The target was the large ribosomal subunit protein uL24 of Chromohalobacter salexigens.

Target sequence: MRKIKRDDEVIVIAGKDKGKRGTIKRVLQDGCYVVSGVNMIKRHTKPNPMQGKQGGIVEREAPIHASNVAIFNQETGKADRVGFQIQEDGTKVRIYKSTQKQIDA

Starting nanobody, numbered sequentially like the target: QVQLQESGGGLVQPGGSLRLSCTASESISSLEVIGWYRQISGKERELVARIFIPVNLEDYSDSVKGRFTITRDNTKNTVYLQMNSLKRGDTAVYYCNAGYDWEDEENGIWGQGTQVTVSS

Structure prediction before any mutation:
Amino acid sequence: MRKIKRDDEVIVIAGKDKGKRGTIKRVLQDGCYVVSGVNMIKRHTKPNPMQGKQGGIVEREAPIHASNVAIFNQETGKADRVGFQIQEDGTKVRIYKSTQKQIDA
Amino acid sequence: QVQLQESGGGLVQPGGSLRLSCTASESISSLEVIGWYRQISGKERELVARIFIPVNLEDYSDSVKGRFTITRDNTKNTVYLQMNSLKRGDTAVYYCNAGYDWEDEENGIWGQGTQVTVSS
Repeated sequence: MRKIKRDDEVIVIAGKDKGKRGTIKRVLQDGCYVVSGVNMIKRHTKPNPMQGKQGGIVEREAPIHASNVAIFNQETGKADRVGFQIQEDGTKVRIYKSTQKQIDA
Repeated sequence: QVQLQESGGGLVQPGGSLRLSCTASESISSLEVIGWYRQISGKERELVARIFIPVNLEDYSDSVKGRFTITRDNTKNTVYLQMNSLKRGDTAVYYCNAGYDWEDEENGIWGQGTQVTVSS
């Protein structure tokens, strides 16, 4: 069971974007994430009229190592860690370690 | 689309070193990601090392950290994998893989592979 998943709210805890919050847009293989609004770069793209793309310079999120982000706990307003809890029906759920509350309400 | 040619595989003793090369048919700067995967006999293909080109971010699997180094030479359109302290468990076919979109991992372009055998 993965600790960090697509659509999780995270906060950058190291590197040039430290302190920025964002949502996991993509979980890449082997410990990299694409986080909305984080690690923004400018990329020259070619036009693609078939897909409605005009081309030019486009801003997009580049990958960041997973070690540079943590789950964001909105209740505490701080970075947190992911834990797991087995419910009475045997279902395993993710929790915020500091508050013991479910991440996926 | 880019074509990839691997070379440098071979037979090496445990503890030895080997350097793989992957030459691209176009400028590496046109790619978003390029790197190395391997397939150990009887297992699924796994990431070894890759570079996210626009941000020059190197990403290594845990099994090779500290032993393998990925580098590039833009003037030769070539990416290298320096493999040090080789173990019998590193025996595999090593494939170069590249992509124009790091979020589209399923549609990367593969080379034909080069065999690395670590045996005494």

All structures and effects on binding described here came from computation, and none was measured.

The first trial made the mutation Y100→E in CDR3 of the binder, where the tyrosine had no stable contact with the target. Carrying it, the binder was probably weaker than the reference (the best design so far, here the starting nanobody). The variant could not be placed reliably on the target, and no lost tyrosine contact explained why.

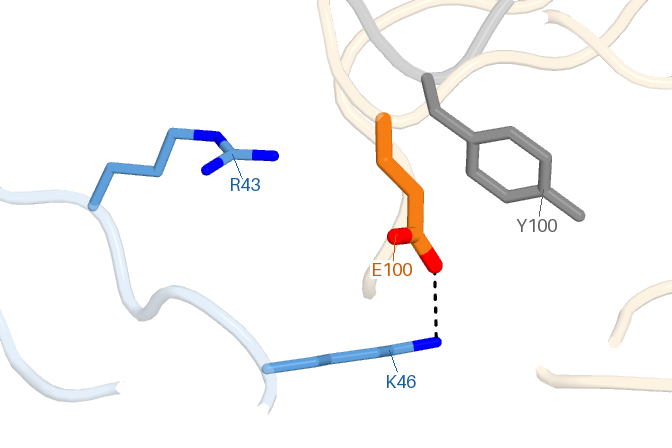
Y100→E near target R43 and K46, with the old side chain in gray, the new one in orange and target residues in blue. The close-ups each come from a single predicted structure, whose polar contacts are dashed; some don't hold up in repeat predictions, and the text doesn't count them.

The second trial, D101→W, replaced a CDR3 aspartate that formed a salt bridge with target R60. The likely effect was that binding became much weaker. No dependable binding mode emerged, plausibly because a bulky, neutral ring could not supply the arginine with a counter-charge.

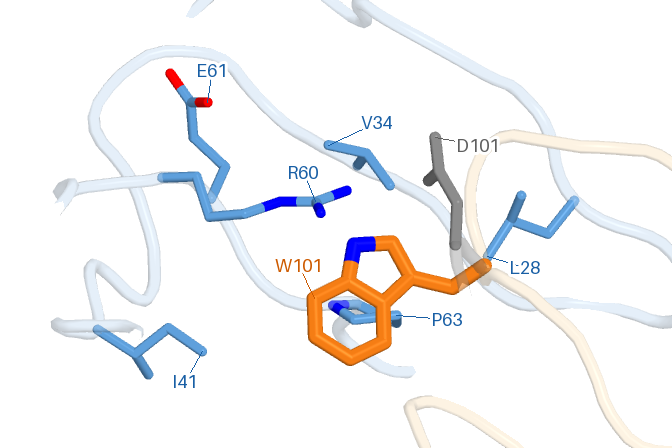
D101→W laid onto the earlier design's pose, with target residues including I41, R60 and P63.

The third trial combined Y100→E with F52→Y in CDR2, where the phenylalanine rested against target L28, C32 and P63. Introduced together, these mutations gave a predicted affinity that was severely compromised. The complex was too uncertain to interpret, although the larger loss than with Y100→E alone suggested that the added hydroxyl was poorly accommodated in this background.

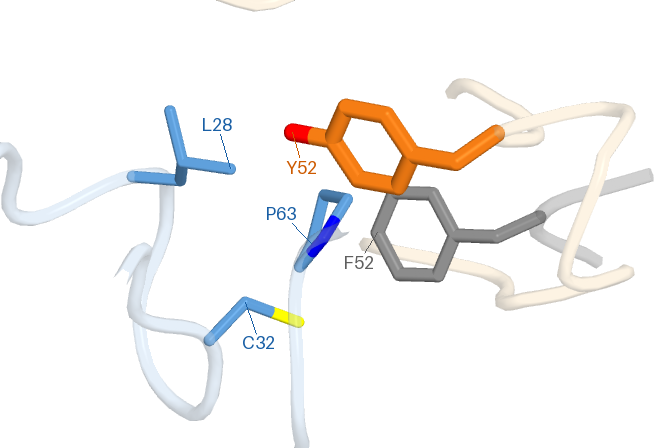
F52→Y beside target L28, C32 and P63.

In the fourth trial, F52→V was paired with E105→D. Binder E105 had formed a salt bridge with target R26, lain against L28 and Q29, and hydrogen-bonded to the Q29 backbone. With both mutations, the binder was probably far weaker than the reference. Its position on the target was unresolved. Both side chains had been shortened, so either might have fallen short of its partners.

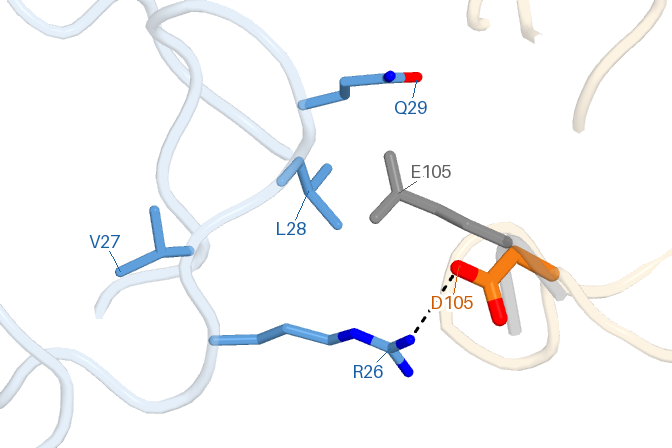
E105→D with target R26, V27, L28 and Q29.

The fifth trial introduced S29→D, at a CDR1 serine that only grazed target R43, together with Y100→P. The likely effect was a large weakening of binding. No trustworthy complex was obtained. Proline might have distorted CDR3 by restricting its backbone, but its effect could not be separated from that of the aspartate.

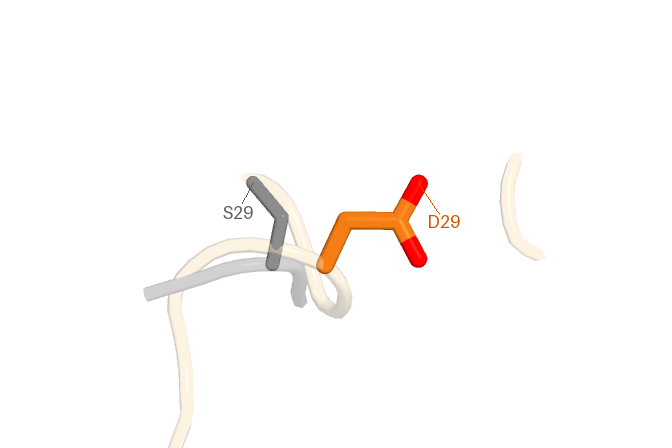
S29→D, with no target residue close enough to be drawn.

The sixth trial coupled S29→E, at the same peripheral serine, with D101→F, at the partner of target R60. The pair gave a computed affinity that was greatly reduced, and the starting design remained the reference. The binding mode was again uncertain. As in the second trial, an aromatic ring had displaced the charge at 101, and a new acid in CDR1 apparently did not compensate.

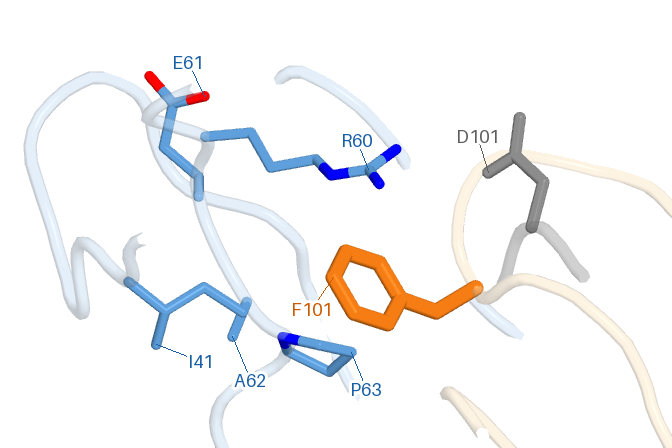
D101→F with target I41, R60, E61, A62 and P63.

The seventh trial made V33→I, at a CDR1 position without lasting target contact, and D59→G, at a CDR2 aspartate lying against target C32. Carrying these mutations, the binder was probably stronger, and it became the reference. I33 made no steady contact and G59 only brushed target D30 and C32, but their surroundings changed. Binder R50 gained a salt bridge to D30, F52 met D30, and L57 reached C32. Meanwhile, binder P54 left target R43, and E103 lost its bonds to target K25 and R26. Removing an acid near D30 may have relieved repulsion and let CDR2 settle there, although a contribution from I33 could not be excluded.

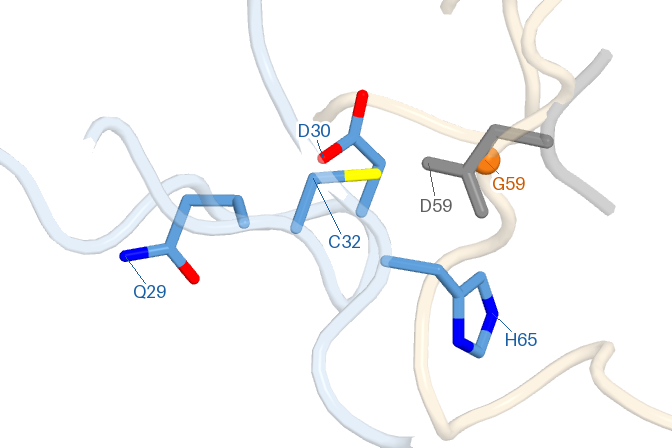
D59→G with target Q29, D30, C32 and H65.

The eighth trial applied G59→D to this glycine at the edge of target D30 and C32, along with I53→V, at a residue with no persistent contact. The likely effect was that binding became weaker, so neither was kept. V53 stayed clear of the target, while D59 lay against C32 again. Binder R50 exchanged its D30 salt bridge for a hydrogen bond to the target Q29 backbone, and F52 shifted from D30 to C32. This partial return to the starting arrangement supported the idea that an acid at 59 interfered with the grip on D30.

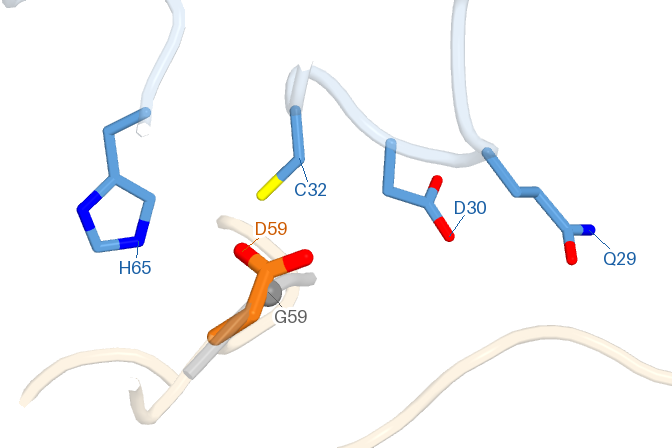
G59→D with target Q29, D30, C32 and H65.

The ninth trial combined G59→S with F52→Q, whose phenylalanine now lay against target L28, D30 and P63. Introduced into the reference, they gave a predicted affinity that was badly compromised. No reliable placement was found. A flexible, polar glutamine would be a poor substitute for a ring against leucine and proline, though the serine may also have mattered.

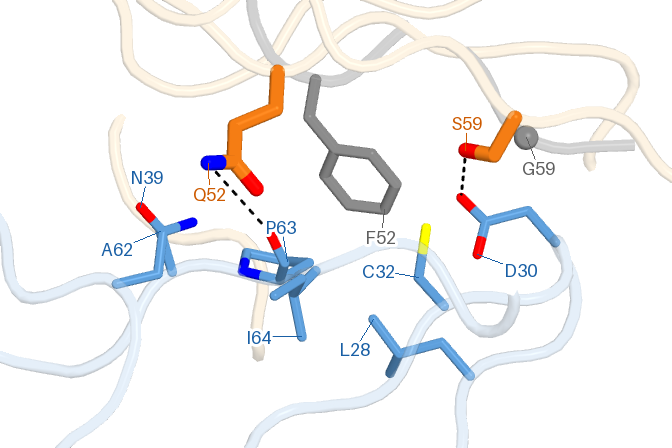
F52→Q and G59→S, with target residues including L28, D30, C32 and P63.

The tenth trial made Y100→W and E103→D. In the reference, Y100 lightly touched target R43, and E103 formed a salt bridge with target R60. Carrying both, the binder was probably weaker. W100 made a backbone hydrogen bond with R43, and D103 paired with target R26 instead of R60. Binder E105 lost its own bridge to R26, and D101 no longer lay against R43. The shorter acid may have been unable to reach R60 and competed for R26, but the mutations were not tested separately.

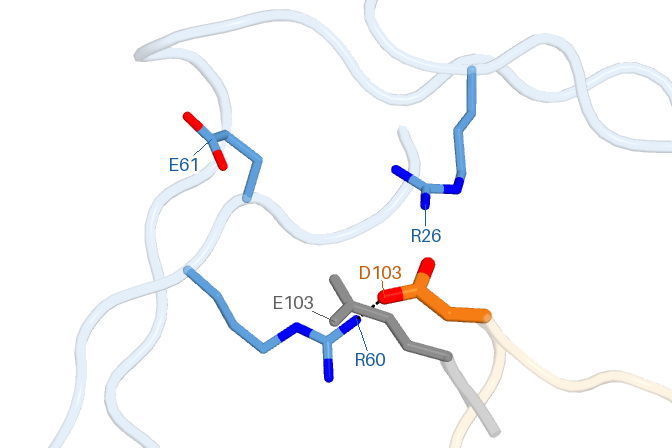
E103→D with target R26, R60 and E61.

The eleventh trial returned to Y100→E alone, now replacing a tyrosine that skimmed target R43. The likely effect was that binding became neither appreciably stronger nor weaker, and the reference was retained. E100 only grazed target R60. Binder P54 regained contact with R43, but the salt bridges from binder E32 to R60 and from D101 to R43 disappeared. The extra acid seemed to disturb existing charge pairs without forming its own.

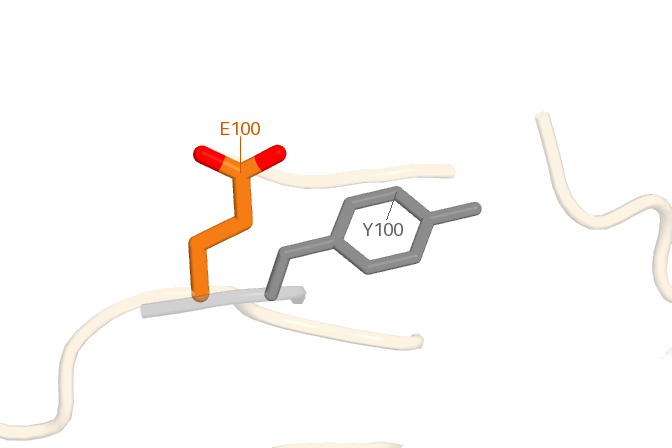
Y100→E, with no target residue near enough to be shown.

The twelfth trial tested G108→R, at a CDR3 glycine with no regular target contact. This mutation gave a predicted affinity that was essentially conserved, and it was not carried forward. The arginine did not engage the target either, consistent with its neutral effect, and the only new contact was between binder P54 and target I41.

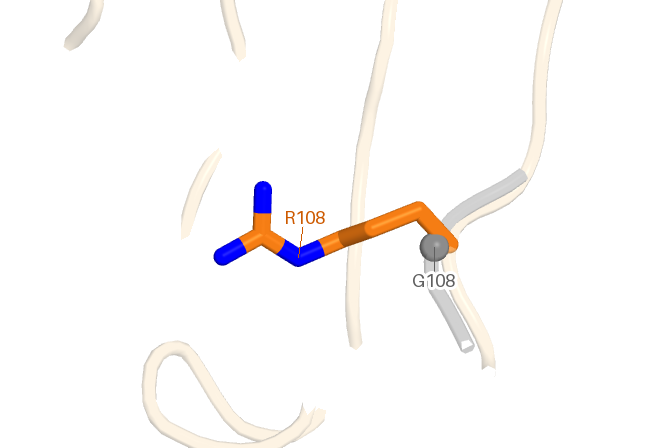
G108→R, with no target residue within drawing range.

The thirteenth trial revisited F52→Y with Y100→E, replacing the ring against target L28, D30 and P63 and the tyrosine at the fringe of R43. Carrying this pair, the binder was probably stronger, and it became the reference. Y52 kept the phenylalanine's contacts and added a hydrogen bond to D30. E100 had no stable contact, D101 no longer rested on R43, and binder E105 lost its bridge to target R26. Since Y100→E alone had been neutral, the tyrosine was the likelier source of the gain. The same pair had fared very poorly in the third trial, suggesting that the hydroxyl helped only once the ring sat beside D30.

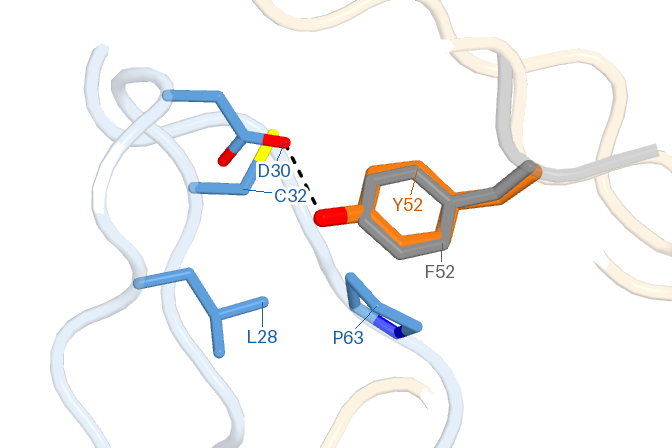
F52→Y with target L28, D30, C32 and P63.

The fourteenth trial introduced G108→R into this reference, where the glycine still lay away from the target. The likely effect was that binding became stronger, and the mutation was carried forward. R108 formed no steady contact, and Y52 lost its contact with target L28. The contacts therefore did not explain the gain, or why it appeared only in this background.

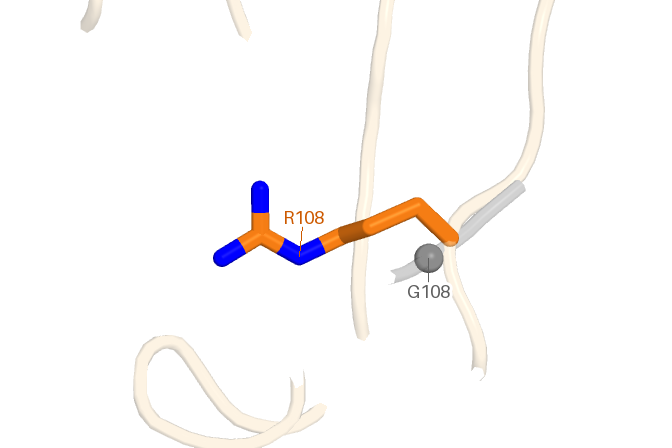
G108→R, with no target residue close enough to appear.

The fifteenth trial, R50→K, altered the CDR2 arginine that formed a salt bridge with target D30. Introduced into the binder, it gave a modelled affinity that was compromised. The lysine kept the bridge and lay against D30, so charge alone seemed insufficient. Arginine's flat guanidinium group may have offered better hydrogen-bonding geometry to the carboxylate.

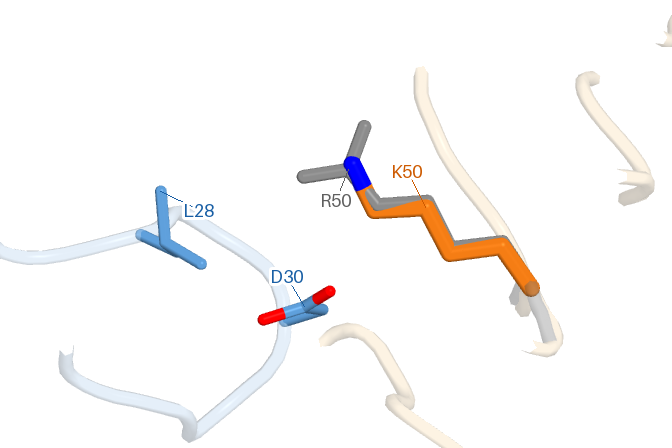
R50→K with target L28 and D30.

The sixteenth trial combined Y52→F with W102→F. Y52 had hydrogen-bonded to target D30 and rested on D30 and P63, while W102 covered target I41, R60, A62 and P63. With the two phenylalanines, the binder was probably weaker than the reference. Each ring retained only P63, and a backbone hydrogen bond between binder E100 and target R43 was lost, although P54 reached I41. Both the missing hydroxyl and the smaller ring at 102 were plausible causes, in unknown proportions.

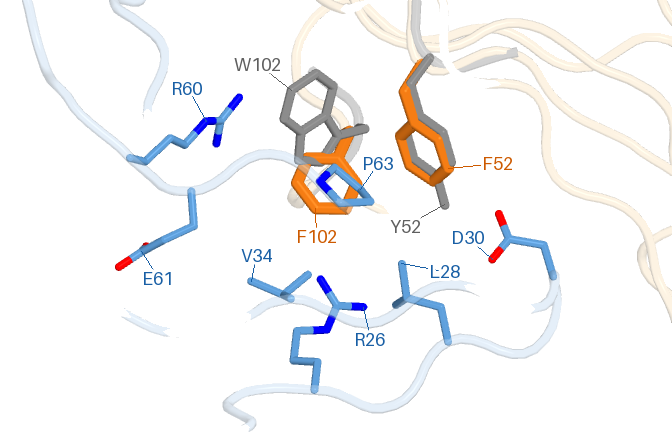
W102→F and Y52→F, with target residues including D30, R60 and P63.

The seventeenth trial made D101→Y, at an aspartate that now bridged both target R43 and R60. The likely effect was that binding became far weaker. The tyrosine settled on target I41, A62 and P63, while binder W102 lost I41 and A62 and turned toward target R26. The new ring thus appeared to sacrifice the salt bridges only to take over a surface that W102 already covered. This agreed with the earlier aromatic substitutions at 101.

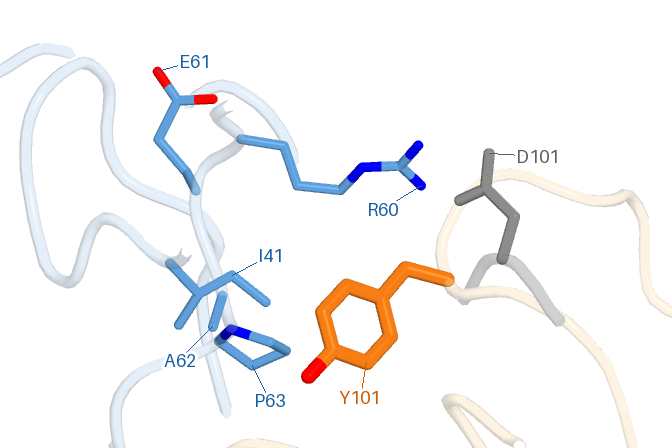
D101→Y, with the old binder laid onto the new pose and target I41, R60, E61, A62 and P63 drawn.

The eighteenth trial paired E32→I with G59→P. Binder E32, in CDR1, had formed salt bridges with target R43 and R60, and G59 was in slight contact with target D30 and C32. Together the mutations gave a predicted affinity that was sharply reduced. I32 merely brushed R43, whereas P59 pressed against D30 and C32. The backbone hydrogen bond between binder Y60 and target D30 was lost, as was the contact of binder L47 with target Q29. Charge loss at one site and a constrained backbone at the other could each have contributed.

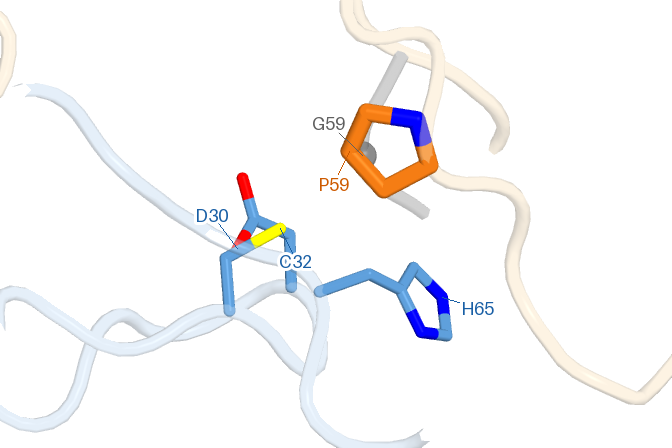
G59→P with target D30, C32 and H65.

The nineteenth trial tested G59→D by itself, at the glycine bordering target D30 and C32. Carrying it, the binder was probably much weaker than the reference. The variant had no dependable binding mode. This isolated the cost of aspartate at 59, which plausibly arose from repulsion by D30, crowding, or the loss of glycine's backbone freedom.

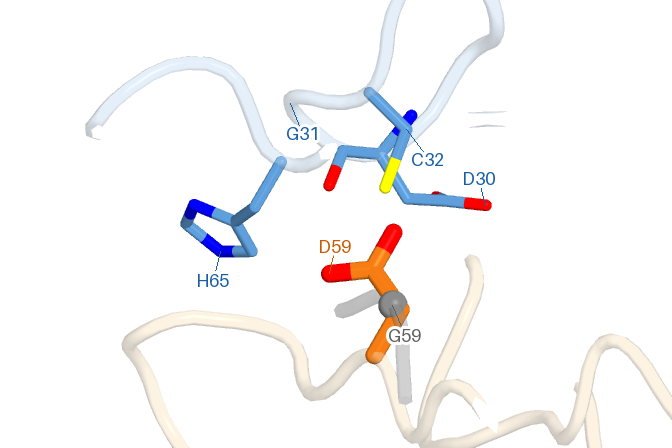
G59→D with target D30, G31, C32 and H65.

The best design overall was that of the fourteenth trial, carrying V33→I, F52→Y, D59→G, Y100→E and G108→R. It was predicted to bind far better than the starting nanobody, with a confidently modelled interface.

Final sequence: QVQLQESGGGLVQPGGSLRLSCTASESISSLEIIGWYRQISGKERELVARIYIPVNLEGYSDSVKGRFTITRDNTKNTVYLQMNSLKRGDTAVYYCNAGEDWEDEENRIWGQGTQVTVSS

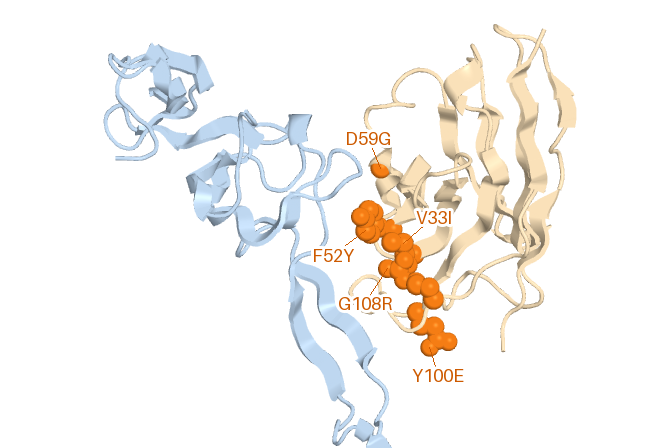
The final complex, with the target in pale blue, the binder in pale orange and the side chains that differ from the start as orange spheres.

Taken together, the predictions favored a binder that met three features of this target. The basic pair R43 and R60 called for acids, supplied by binder E32, D101 and E103. The largely nonpolar surface running through I41, A62, P63 and I64 suited the broad ring of binder W102, supported by V55 and L57. Target D30 was best served by arginine at binder position 50 and tyrosine at 52, with glycine at 59 apparently leaving room for framework residues L47 and Y60 to join them. I33, E100 and R108 accompanied predicted gains but had no clear side-chain role at the interface.

The predictions disfavored aromatic residues at 101, aspartate at 59 and lysine at 50. Less certainly, since these mutations came in pairs, they also argued against removing the ring at 52, shrinking W102, neutralizing E32, shortening E103 and placing proline at 59 or 100.